Design review of an antibody Fv against a translation factor

This site on a translation factor posed a problem of mixed chemistry: aromatic rings and isoleucines, many on loops, lay among acidic side chains and an arginine. A binder had to cover the nonpolar groups while accommodating the charges beside them. All structures, and all judgments of whether binding rose, fell or held, were computed rather than measured.

Target sequence: MSFLKRLFRRSGEIASKKPVGKFKVDSVLDDGAISGEVLDGIIYSGYKLKPKGKKIVVPIMKIMRGKEEIEFAIEYDRVILLPEDKLKVEEGEILEVYAS

Starting design: VH: EVQLQESGPSLVKPSQTLSLTCSVTGDSITRQAWSWIRKFPGNKLEYMGYILPKGTTKYHPSLKSRISITRDTSKNQYYLQLNSVTTEDTATYYCASFLLEVWGAGTTVTVSS VL: DIVLTQSPATLSVTPGDSVSLSCRASQSIDKKLHWYQQKSHESPRLLIKYASKLASGIPSRFSGSGSGTDFTLSINSVETEDFGMYFCQQISSTSMTFGGGTKLEIK

Predicted structure:
Amino acid sequence: MSFLKRLFRRSGEIASKKPVGKFKVDSVLDDGAISGEVLDGIIYSGYKLKPKGKKIVVPIMKIMRGKEEIEFAIEYDRVILLPEDKLKVEEGEILEVYAS
Amino acid sequence: EVQLQESGPSLVKPSQTLSLTCSVTGDSITRQAWSWIRKFPGNKLEYMGYILPKGTTKYHPSLKSRISITRDTSKNQYYLQLNSVTTEDTATYYCASFLLEVWGAGTTVTVSS
Amino acid sequence: DIVLTQSPATLSVTPGDSVSLSCRASQSIDKKLHWYQQKSHESPRLLIKYASKLASGIPSRFSGSGSGTDFTLSINSVETEDFGMYFCQQISSTSMTFGGGTKLEIK
């Protein structure tokens, strides 16, 4: 792994240069869960969230629709993402999603 | 650009196992889910199932007892195995990306004695 | 268990005609419907994503509309290369399903 790749691999590594999805934040819940909408692409459980302009990426541990855990979310899905670690994100922010 | 290519036998006898390989180039197969689809004589399409990035699978209910989708990440390939085939399994088989944006060329499999 | 019903089964037209192909879902699928074209001896080609979004490289004479249960693929001024099979597919559930297809053929 190159030195530059090592510098960008903090909290959940990303293997690619391009995001595979986008997620718009509606709200952040007390436990750090993130409610929002898939704007583009496909989000799978185990993929990683990255706030634009930040080096930190965090794996998605679960995707919830209501009380049901689901394995993927696609455009037009409104879901709750449970990240491994809390992210500082704002309502209306668009998060990038990366493959693991 | 992702490319997919099916390979395997064109003729399989009834009661045998149909085994097909999809070779993927242009991306790692662990980066998304991948699918198997078939087209019957008469132009009917069936979504057979998929394999997720984490390696778990989901199958069409009508095939659940006979189908297996697996992968070998070191070869960047994923596989279809369909057990106990009958002449009703005669079809053109396609591998494709999960939401069917990229398709292989297809391979026609005839089940006949 | 979402059933997609495509109509008509066959549509005979002359090049230059404009046509509409129907896909009806047995329950609401919002906009989670794709359209595919398959010509003889070719793999299917994605035409329309999410009911109305034109896929990359697809001519603008193709368009899609609808939401919920009723969906339409429109071809404005059919060209000779457009003849073939057209399929809709729902992507709202884990048991993704296709419609039975519409054959677009030359009159």
């Amino acid at each position: 792994m190159s030195f530059l790749k090592r510098l960008f691999r903090r909290s959940g590594e990303i293997a690619s240069k391009k995001p595979v999805g986008k997620f718009k934040v509606d709200s952040v819940l007390d436990d750090g869960a993130i409610s929002g909408e898939v704007l583009d692409g496909i989000i799978y459980s185990g993929y990683k969230l990255k706030p634009k302009g930040k080096k930190i990426v965090v794996p998605i541990m679960k995707i919830m629709r209501g009380k049901e855990e689901i394995e993927f979310a696609i455009e037009y899905d409104r879901v709750i993402l449970l990240p491994e670690d809390k992210l500082k994100v704002e309502e209306g922010e668009i998060l990038e999603v990366y493959a693991s | 650009e992702v490319q997919l290519q099916e390979s395997g036998p064109s003729l399989v006898k009834p009661s045998q196992t149909l085994s097909l390989t999809c070779s993927v180039t242009g991306d790692s197969i662990t980066r998304q889910a991948w699918s198997w689809i078939r087209k019957f004589p008469g132009n009917k399409l069936e979504y057979m199932g998929y394999i997720l990035p984490k390696g778990t699978t989901k199958y069409h209910p009508s095939l659940k007892s006979r189908i297996s989708i697996t992968r070998d990440t070191s070869k960047n390939q994923y596989y279809l195995q369909l057990n106990s085939v009958t002449t009703e399994d005669t079809a053109t088989y396609y591998c494709a990306s999960f939401l069917l944006e990229v398709w292989g060329a297809g391979t026609t499999v005839t089940v006949s004695s | 268990d979402i059933v997609l019903t495509q109509s008509p089964a066959t549509l005979s037209v002359t090049p230059g005609d404009s046509v509409s192909l129907s896909c009806r879902a047995s329950q609401s699928i919002d906009k989670k419907l794709h359209w595919y074209q398959q010509k003889s001896h070719e793999s299917p080609r994605l035409l329309i994503k999410y009911a109305s979004k034109l896929a990359s490289g697809i001519p603008s004479r193709f368009s899609g509309s609808g939401s919920g249960t009723d969906f339409t693929l429109s071809i404005n001024s059919v060209e000779t290369e457009d003849f073939g099979m057209y399929f809709c597919q729902q992507i709202s559930s884990t048991s993704m399903t296709f419609g039975g297809g519409t054959k677009l053929e030359i009159k």

Binder residues are marked HC for the heavy chain or LC for the light chain, and unmarked residues belong to the target. Numbering is sequential along each chain and follows no antibody scheme.

At the start, HC A33, HC L52, HC P53 and HC F98 gathered around target Y44. HC F98 also reached F72, and HC L99 rested on I42. The light chain covered I74 through D77, with salt bridges from LC K32 to D77 and from LC K53 to E75.

Trial 1, LC I91S, left predicted binding about the same. The isoleucine in CDR-L3 had rested against target I74, which the smaller serine hardly reached. That contact appeared dispensable, but with nothing gained, the starting design stayed in place.

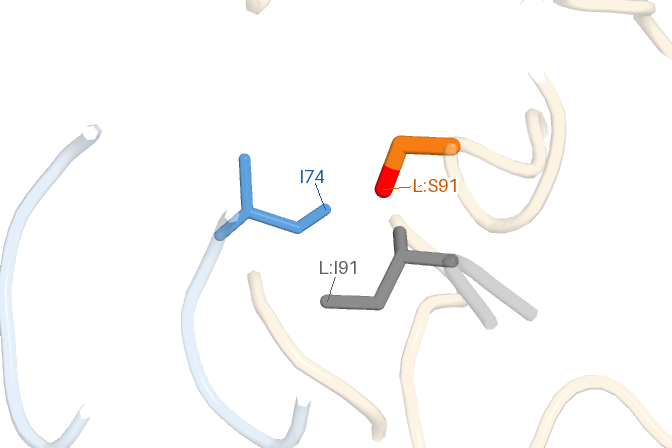
LC I91S beside target I74, with the old side chain in gray, the new one in orange and the target in blue. These views use one predicted model apiece and draw its polar contacts as dashes; only those that persist from model to model count as bonds in the text.

Trial 2 made the CDR-H1 replacement HC R31A, and the design was predicted to bind much as before. Both residues formed a backbone hydrogen bond to target Y47, which probably explained why the long, charged side chain could be spared. The replacement was not kept.

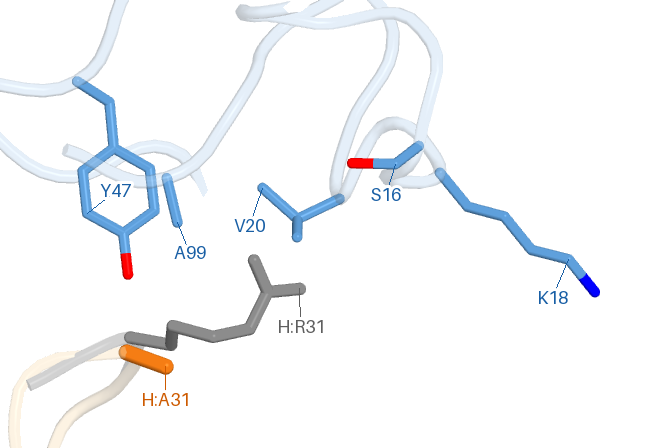
HC R31A with target residues including Y47 and A99.

Trial 3 combined HC L52H with LC T94W and was predicted to bind worse. The leucine in CDR-H2 had lain against target Y44 and E71, while the threonine in CDR-L3 had only grazed F72. The variant could not be placed reliably on the target, so there were no new contacts to explain the loss, and neither replacement could be singled out.

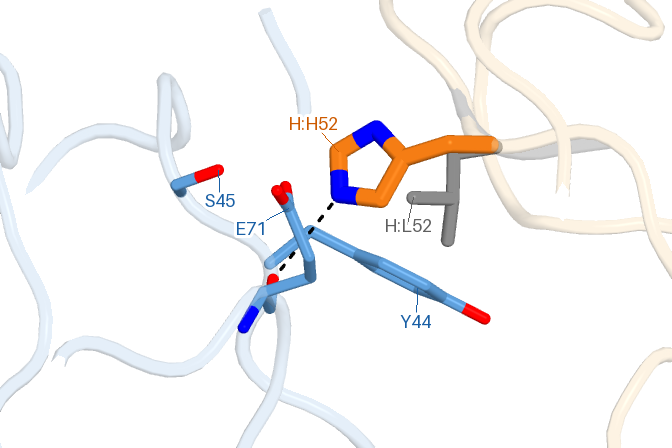
HC L52H with target Y44, S45 and E71.

In trial 4, HC L52Q alone gave worse predicted binding. Glutamine stayed against target E71 and added a hydrogen bond to it, but gave up the leucine's packing with Y44. HC A33 also lost its backbone hydrogen bond to Y44. The new polar contact apparently did not make up for a looser fit around that tyrosine.

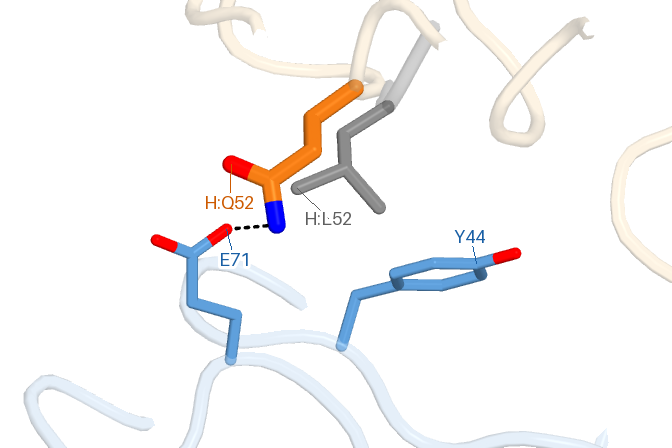
HC L52Q with target Y44 and E71.

With HC F98K in CDR-H3, the design in trial 5 was predicted to bind worse. Phenylalanine had spanned target Y44 and F72, whereas lysine met only F72. A flexible, charged chain was probably a poor substitute for a flat ring between two aromatic partners.

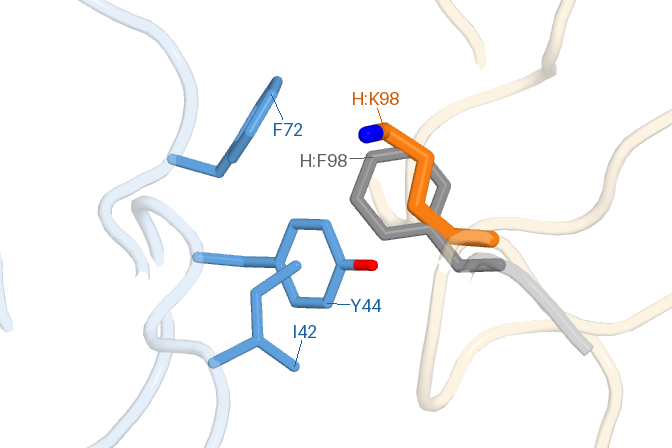
HC F98K with target I42, Y44 and F72.

Trial 6 paired HC R31M with HC L52F, and predicted binding was essentially unchanged. Methionine preserved the backbone bond to target Y47 and touched A99, while phenylalanine kept Y44 and E71 and added F72. Elsewhere, HC T56 gained a hydrogen bond to E71 and CDR-L3 gained packing with I70 and F72, but LC K32 lost Y76. The extra contacts brought no net benefit, and the starting design remained the best design so far.

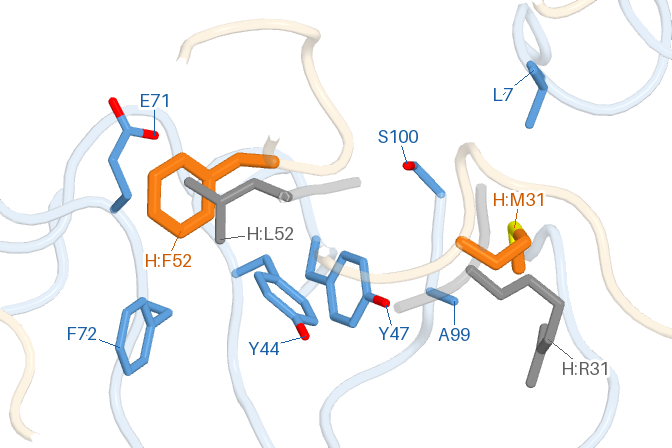
HC R31M and HC L52F with target residues including Y44, Y47, E71, F72 and A99.

Trial 7, HC L52P, was predicted to bind far worse. Leucine had contacted target Y44 and E71, but no dependable bound arrangement emerged for proline. Because proline restricts the backbone and lacks an amide hydrogen, it may have distorted CDR-H2.

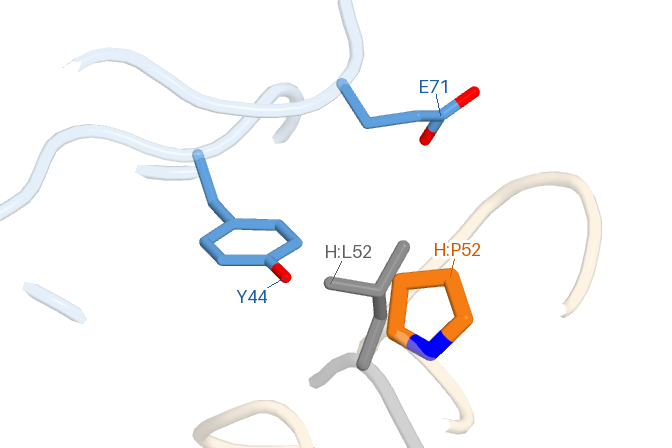
HC L52P with target Y44 and E71.

Trial 8 introduced LC K32H and LC T94D, and this design was predicted to bind better. In CDR-L1, histidine kept the lysine's packing with target I74 and Y76, exchanged the D77 salt bridge for a hydrogen bond, and added another to the backbone of E75. LC Y50 also gained contact with I74. Where threonine had skimmed F72, aspartate formed a salt bridge with R65, although it sat near the like charge of E68. A compact ring able to hydrogen bond plausibly suited this mixed surface, but the two contributions were not separated. Both replacements entered the best design so far.

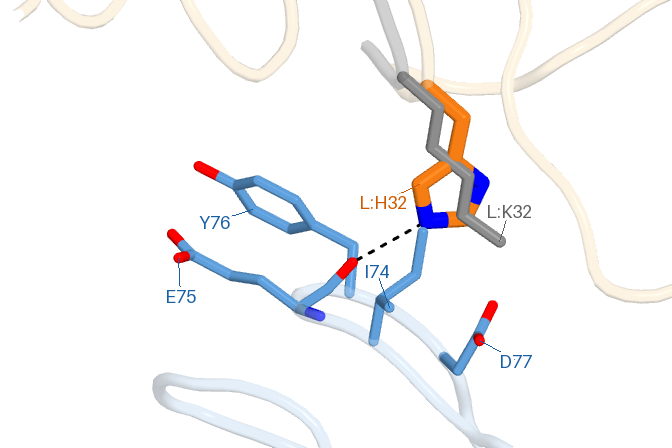
LC K32H with target I74, E75, Y76 and D77.

Trial 9 added LC Y50L and LC S92I to that design, and predicted binding worsened. In CDR-L2, leucine retained target E75 and Y76 but lost the tyrosine's contact with I74. In CDR-L3, isoleucine merely traded a glancing contact with F72 for one with R65. LC H32 lost its bond to the E75 backbone and LC S93 lost F72, although LC D94 was no longer close to E68. Removing the ring was a plausible cause, though the pairing left this open.

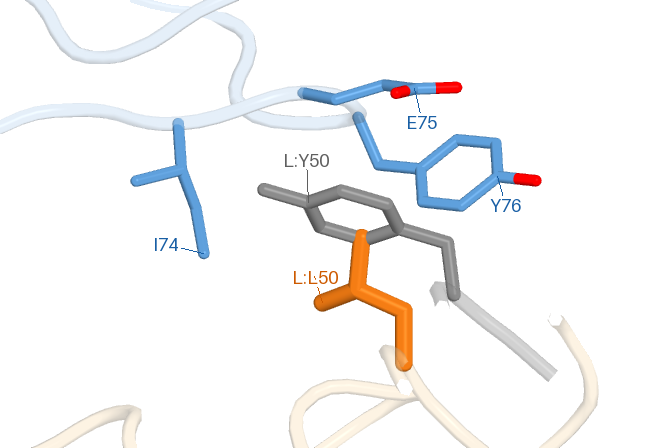
LC Y50L with target I74, E75 and Y76.

The pair in trial 10, HC L52I and HC F98Y, gave far worse predicted binding. Isoleucine contacted target E71 and F72, and tyrosine contacted F72, but neither retained its predecessor's packing with Y44. HC Y50 picked up F72, while contacts elsewhere with Y47, I74 and F72 disappeared. Two chemically modest changes together seemed enough to spoil the fit around Y44.

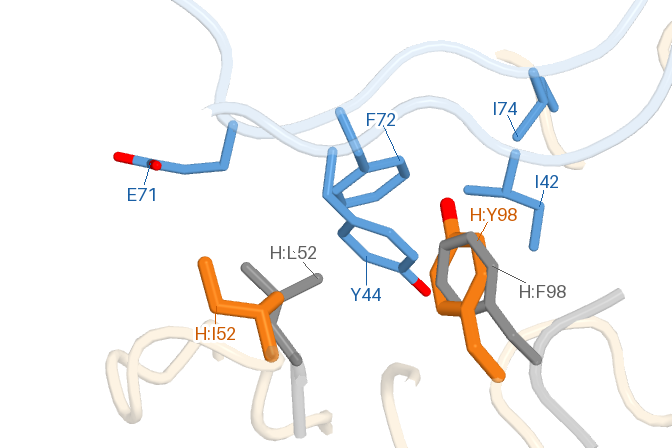
HC F98Y and HC L52I with target I42, Y44, E71, F72 and I74.

Trial 11, HC T56G, made no appreciable difference to predicted binding. Neither residue at this CDR-H2 position held a lasting contact with the target, and threonine was retained.

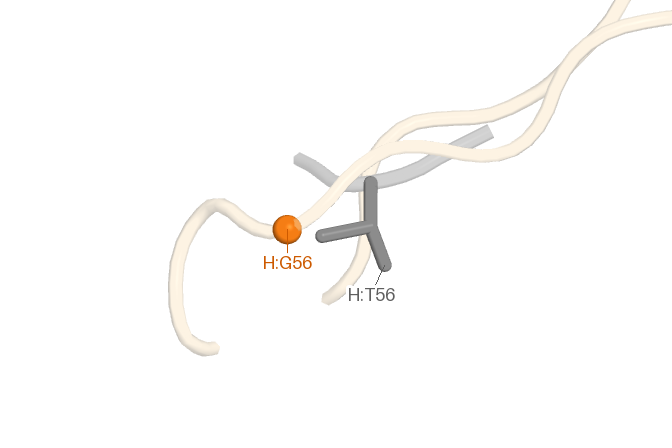
HC T56G, with no target residue near enough to be drawn.

In trial 12, LC K31F was predicted to bind about as well as the best design so far. Lysine and phenylalanine both leaned on target Y76 from CDR-L1. The ring apparently offered little beyond the lysine's hydrocarbon stem and was not adopted.

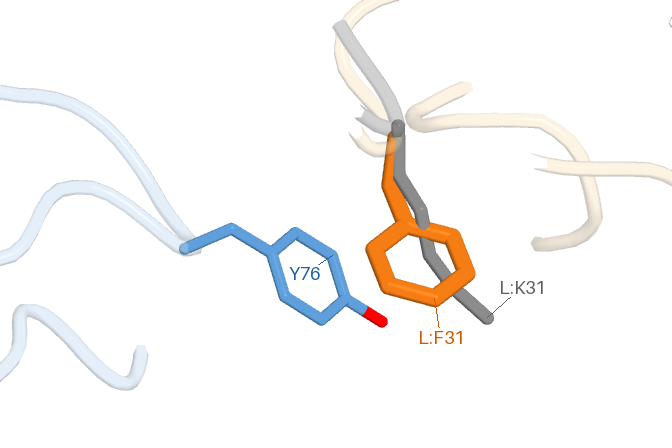
LC K31F beside target Y76.

Trial 13 tested LC Y50R, which was predicted to bind far worse. Arginine stayed against target E75 and Y76 and formed a salt bridge with E75, but lost I74. LC I91 shifted from I74 to F72, LC H32 lost its bond to the E75 backbone, and HC Q32 lost Y44. The leucine variant had lacked the same backbone bond and the same direct I74 contact, suggesting that tyrosine supported a local arrangement worth more than an added charge pair.

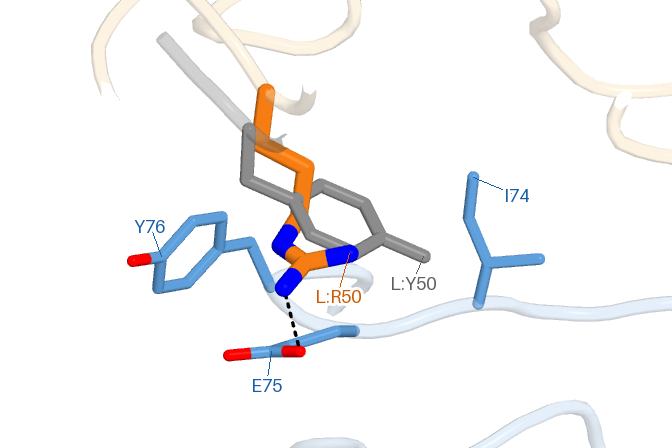
LC Y50R with target I74, E75 and Y76.

Trial 14 brought together HC F98Q and LC I91T, with far worse predicted binding. Glutamine still touched target Y44 and F72 and even hydrogen bonded to Y44, while threonine scarcely reached I74. F72 gained HC Y50 and LC M96 as neighbors but lost LC S93. Since LC I91S had been tolerated in the starting design, losing the phenylalanine ring was the likelier cause, though the contacts alone did not explain so large a drop.

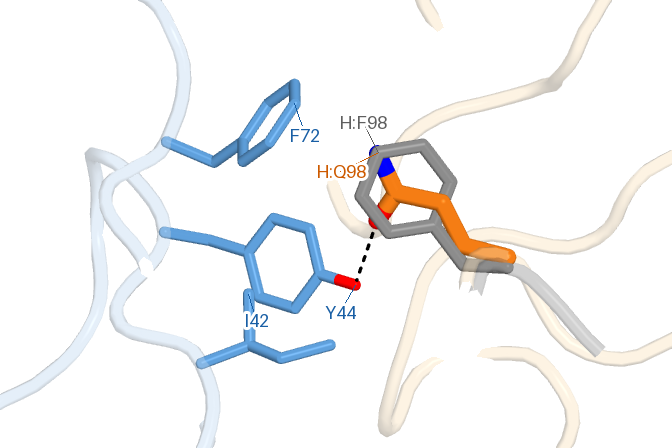
HC F98Q with target I42, Y44 and F72.

With LC S93Q in trial 15, the design was predicted to bind better. Serine in CDR-L3 had hydrogen bonded to target R65 and lain against I70 and F72. Glutamine kept that packing and bonded to the backbone of F72 instead, while LC I91 also reached F72. The longer side chain may have helped by anchoring to main chain, which is usually less mobile than an arginine tip. This became the best design so far.

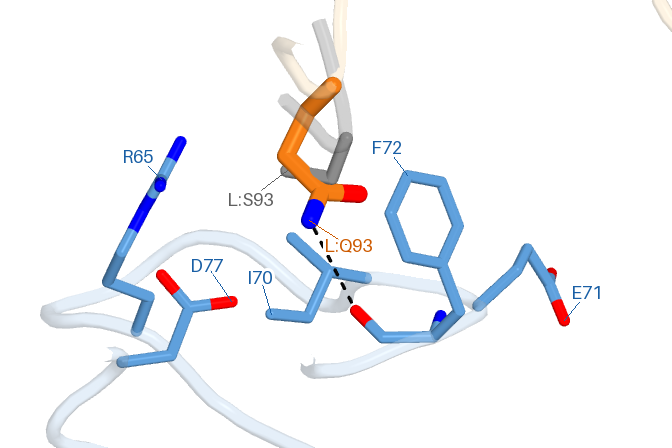
LC S93Q with target residues including R65, I70 and F72.

Trial 16 repeated HC T56G on the updated design, and predicted binding stayed level. The position again had no persistent target contact before or after. HC R31 lost target A99 and HC K54 lost a salt bridge with E71, suggesting that neither interaction mattered much. The replacement was left out.

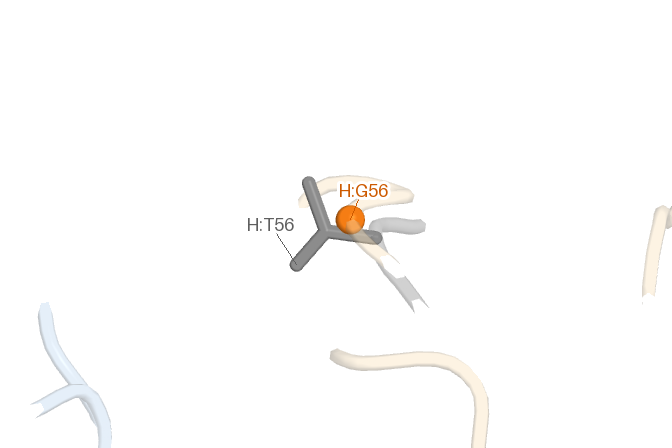
HC T56G, with no target residue within drawing range.

Trial 17, HC T30I with HC K54R, was predicted to bind about equally well. In CDR-H1, isoleucine dropped the threonine's faint contact with target Y47. In CDR-H2, arginine rested on S45 in place of the lysine's salt bridge with E71. HC R31 also lost A99 and LC I91 lost F72. These contacts appeared exchangeable, and neither replacement was carried forward.

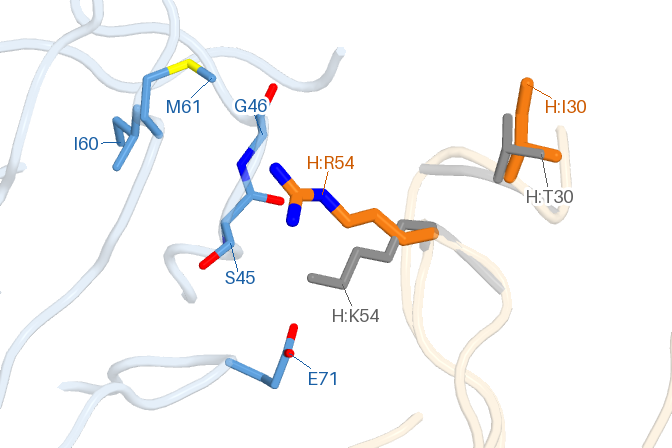
HC K54R and HC T30I with target residues including S45 and E71.

Trial 18 made the CDR-H1 replacement HC A33G, which was predicted to bind better and was kept. Glycine gave up the alanine's packing with target Y44 but preserved the backbone hydrogen bond to it. HC K54 gained packing with S45 and LC Q93 with R65, while LC K53 lost packing with E75 and LC I91 with F72. Removing the methyl group may have let Y44 or the loop settle more comfortably, but the contacts gave no clear explanation.

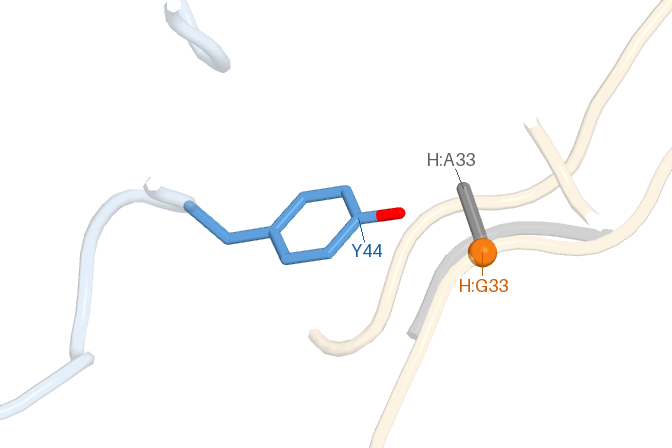
HC A33G beside target Y44, with the old binder laid onto the new pose.

The best design overall carried HC A33G, LC K32H, LC S93Q and LC T94D. It was predicted to bind far better than the start, and its interface was modelled with confidence.

Final design: VH: EVQLQESGPSLVKPSQTLSLTCSVTGDSITRQGWSWIRKFPGNKLEYMGYILPKGTTKYHPSLKSRISITRDTSKNQYYLQLNSVTTEDTATYYCASFLLEVWGAGTTVTVSS VL: DIVLTQSPATLSVTPGDSVSLSCRASQSIDKHLHWYQQKSHESPRLLIKYASKLASGIPSRFSGSGSGTDFTLSINSVETEDFGMYFCQQISQDSMTFGGGTKLEIK

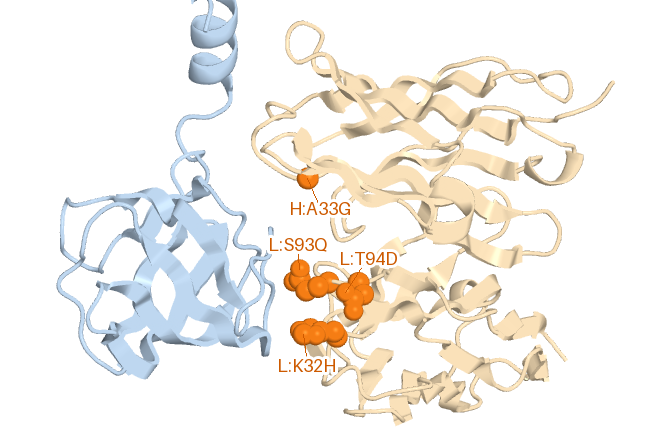
The whole final complex, with the target in pale blue, the binder in pale orange and side chains that differ from the start as orange spheres.

On the heavy chain, the predictions favored a nonpolar setting for target Y44 and F72: phenylalanine at HC 98, leucine at HC 52, and glycine at HC 33 with its backbone bond intact. Phenylalanine at HC 52 was tolerated within a pair. HC P53 against Y44 and HC L99 against I42 and I74 completed this surface but were never varied.

On the light chain, they favored tyrosine at LC 50 across I74, E75 and Y76, along with side chains that both packed and bonded to target backbone: histidine at LC 32 for E75 and glutamine at LC 93 for F72. The histidine was tested only alongside LC D94, whose value remained uncertain because the final model kept it near E68 without the R65 salt bridge. LC K53, never varied, supplied a salt bridge to E75.

HC 30, HC 31, HC 54, HC 56, LC 31 and LC 91 each accepted a replacement without benefit. The predictions argued against proline at HC 52, polar or charged side chains at HC 52 and HC 98, and removal of the ring at LC 50. At these positions, they favored preserving the packing around Y44 and I74 over adding a hydrogen bond or salt bridge.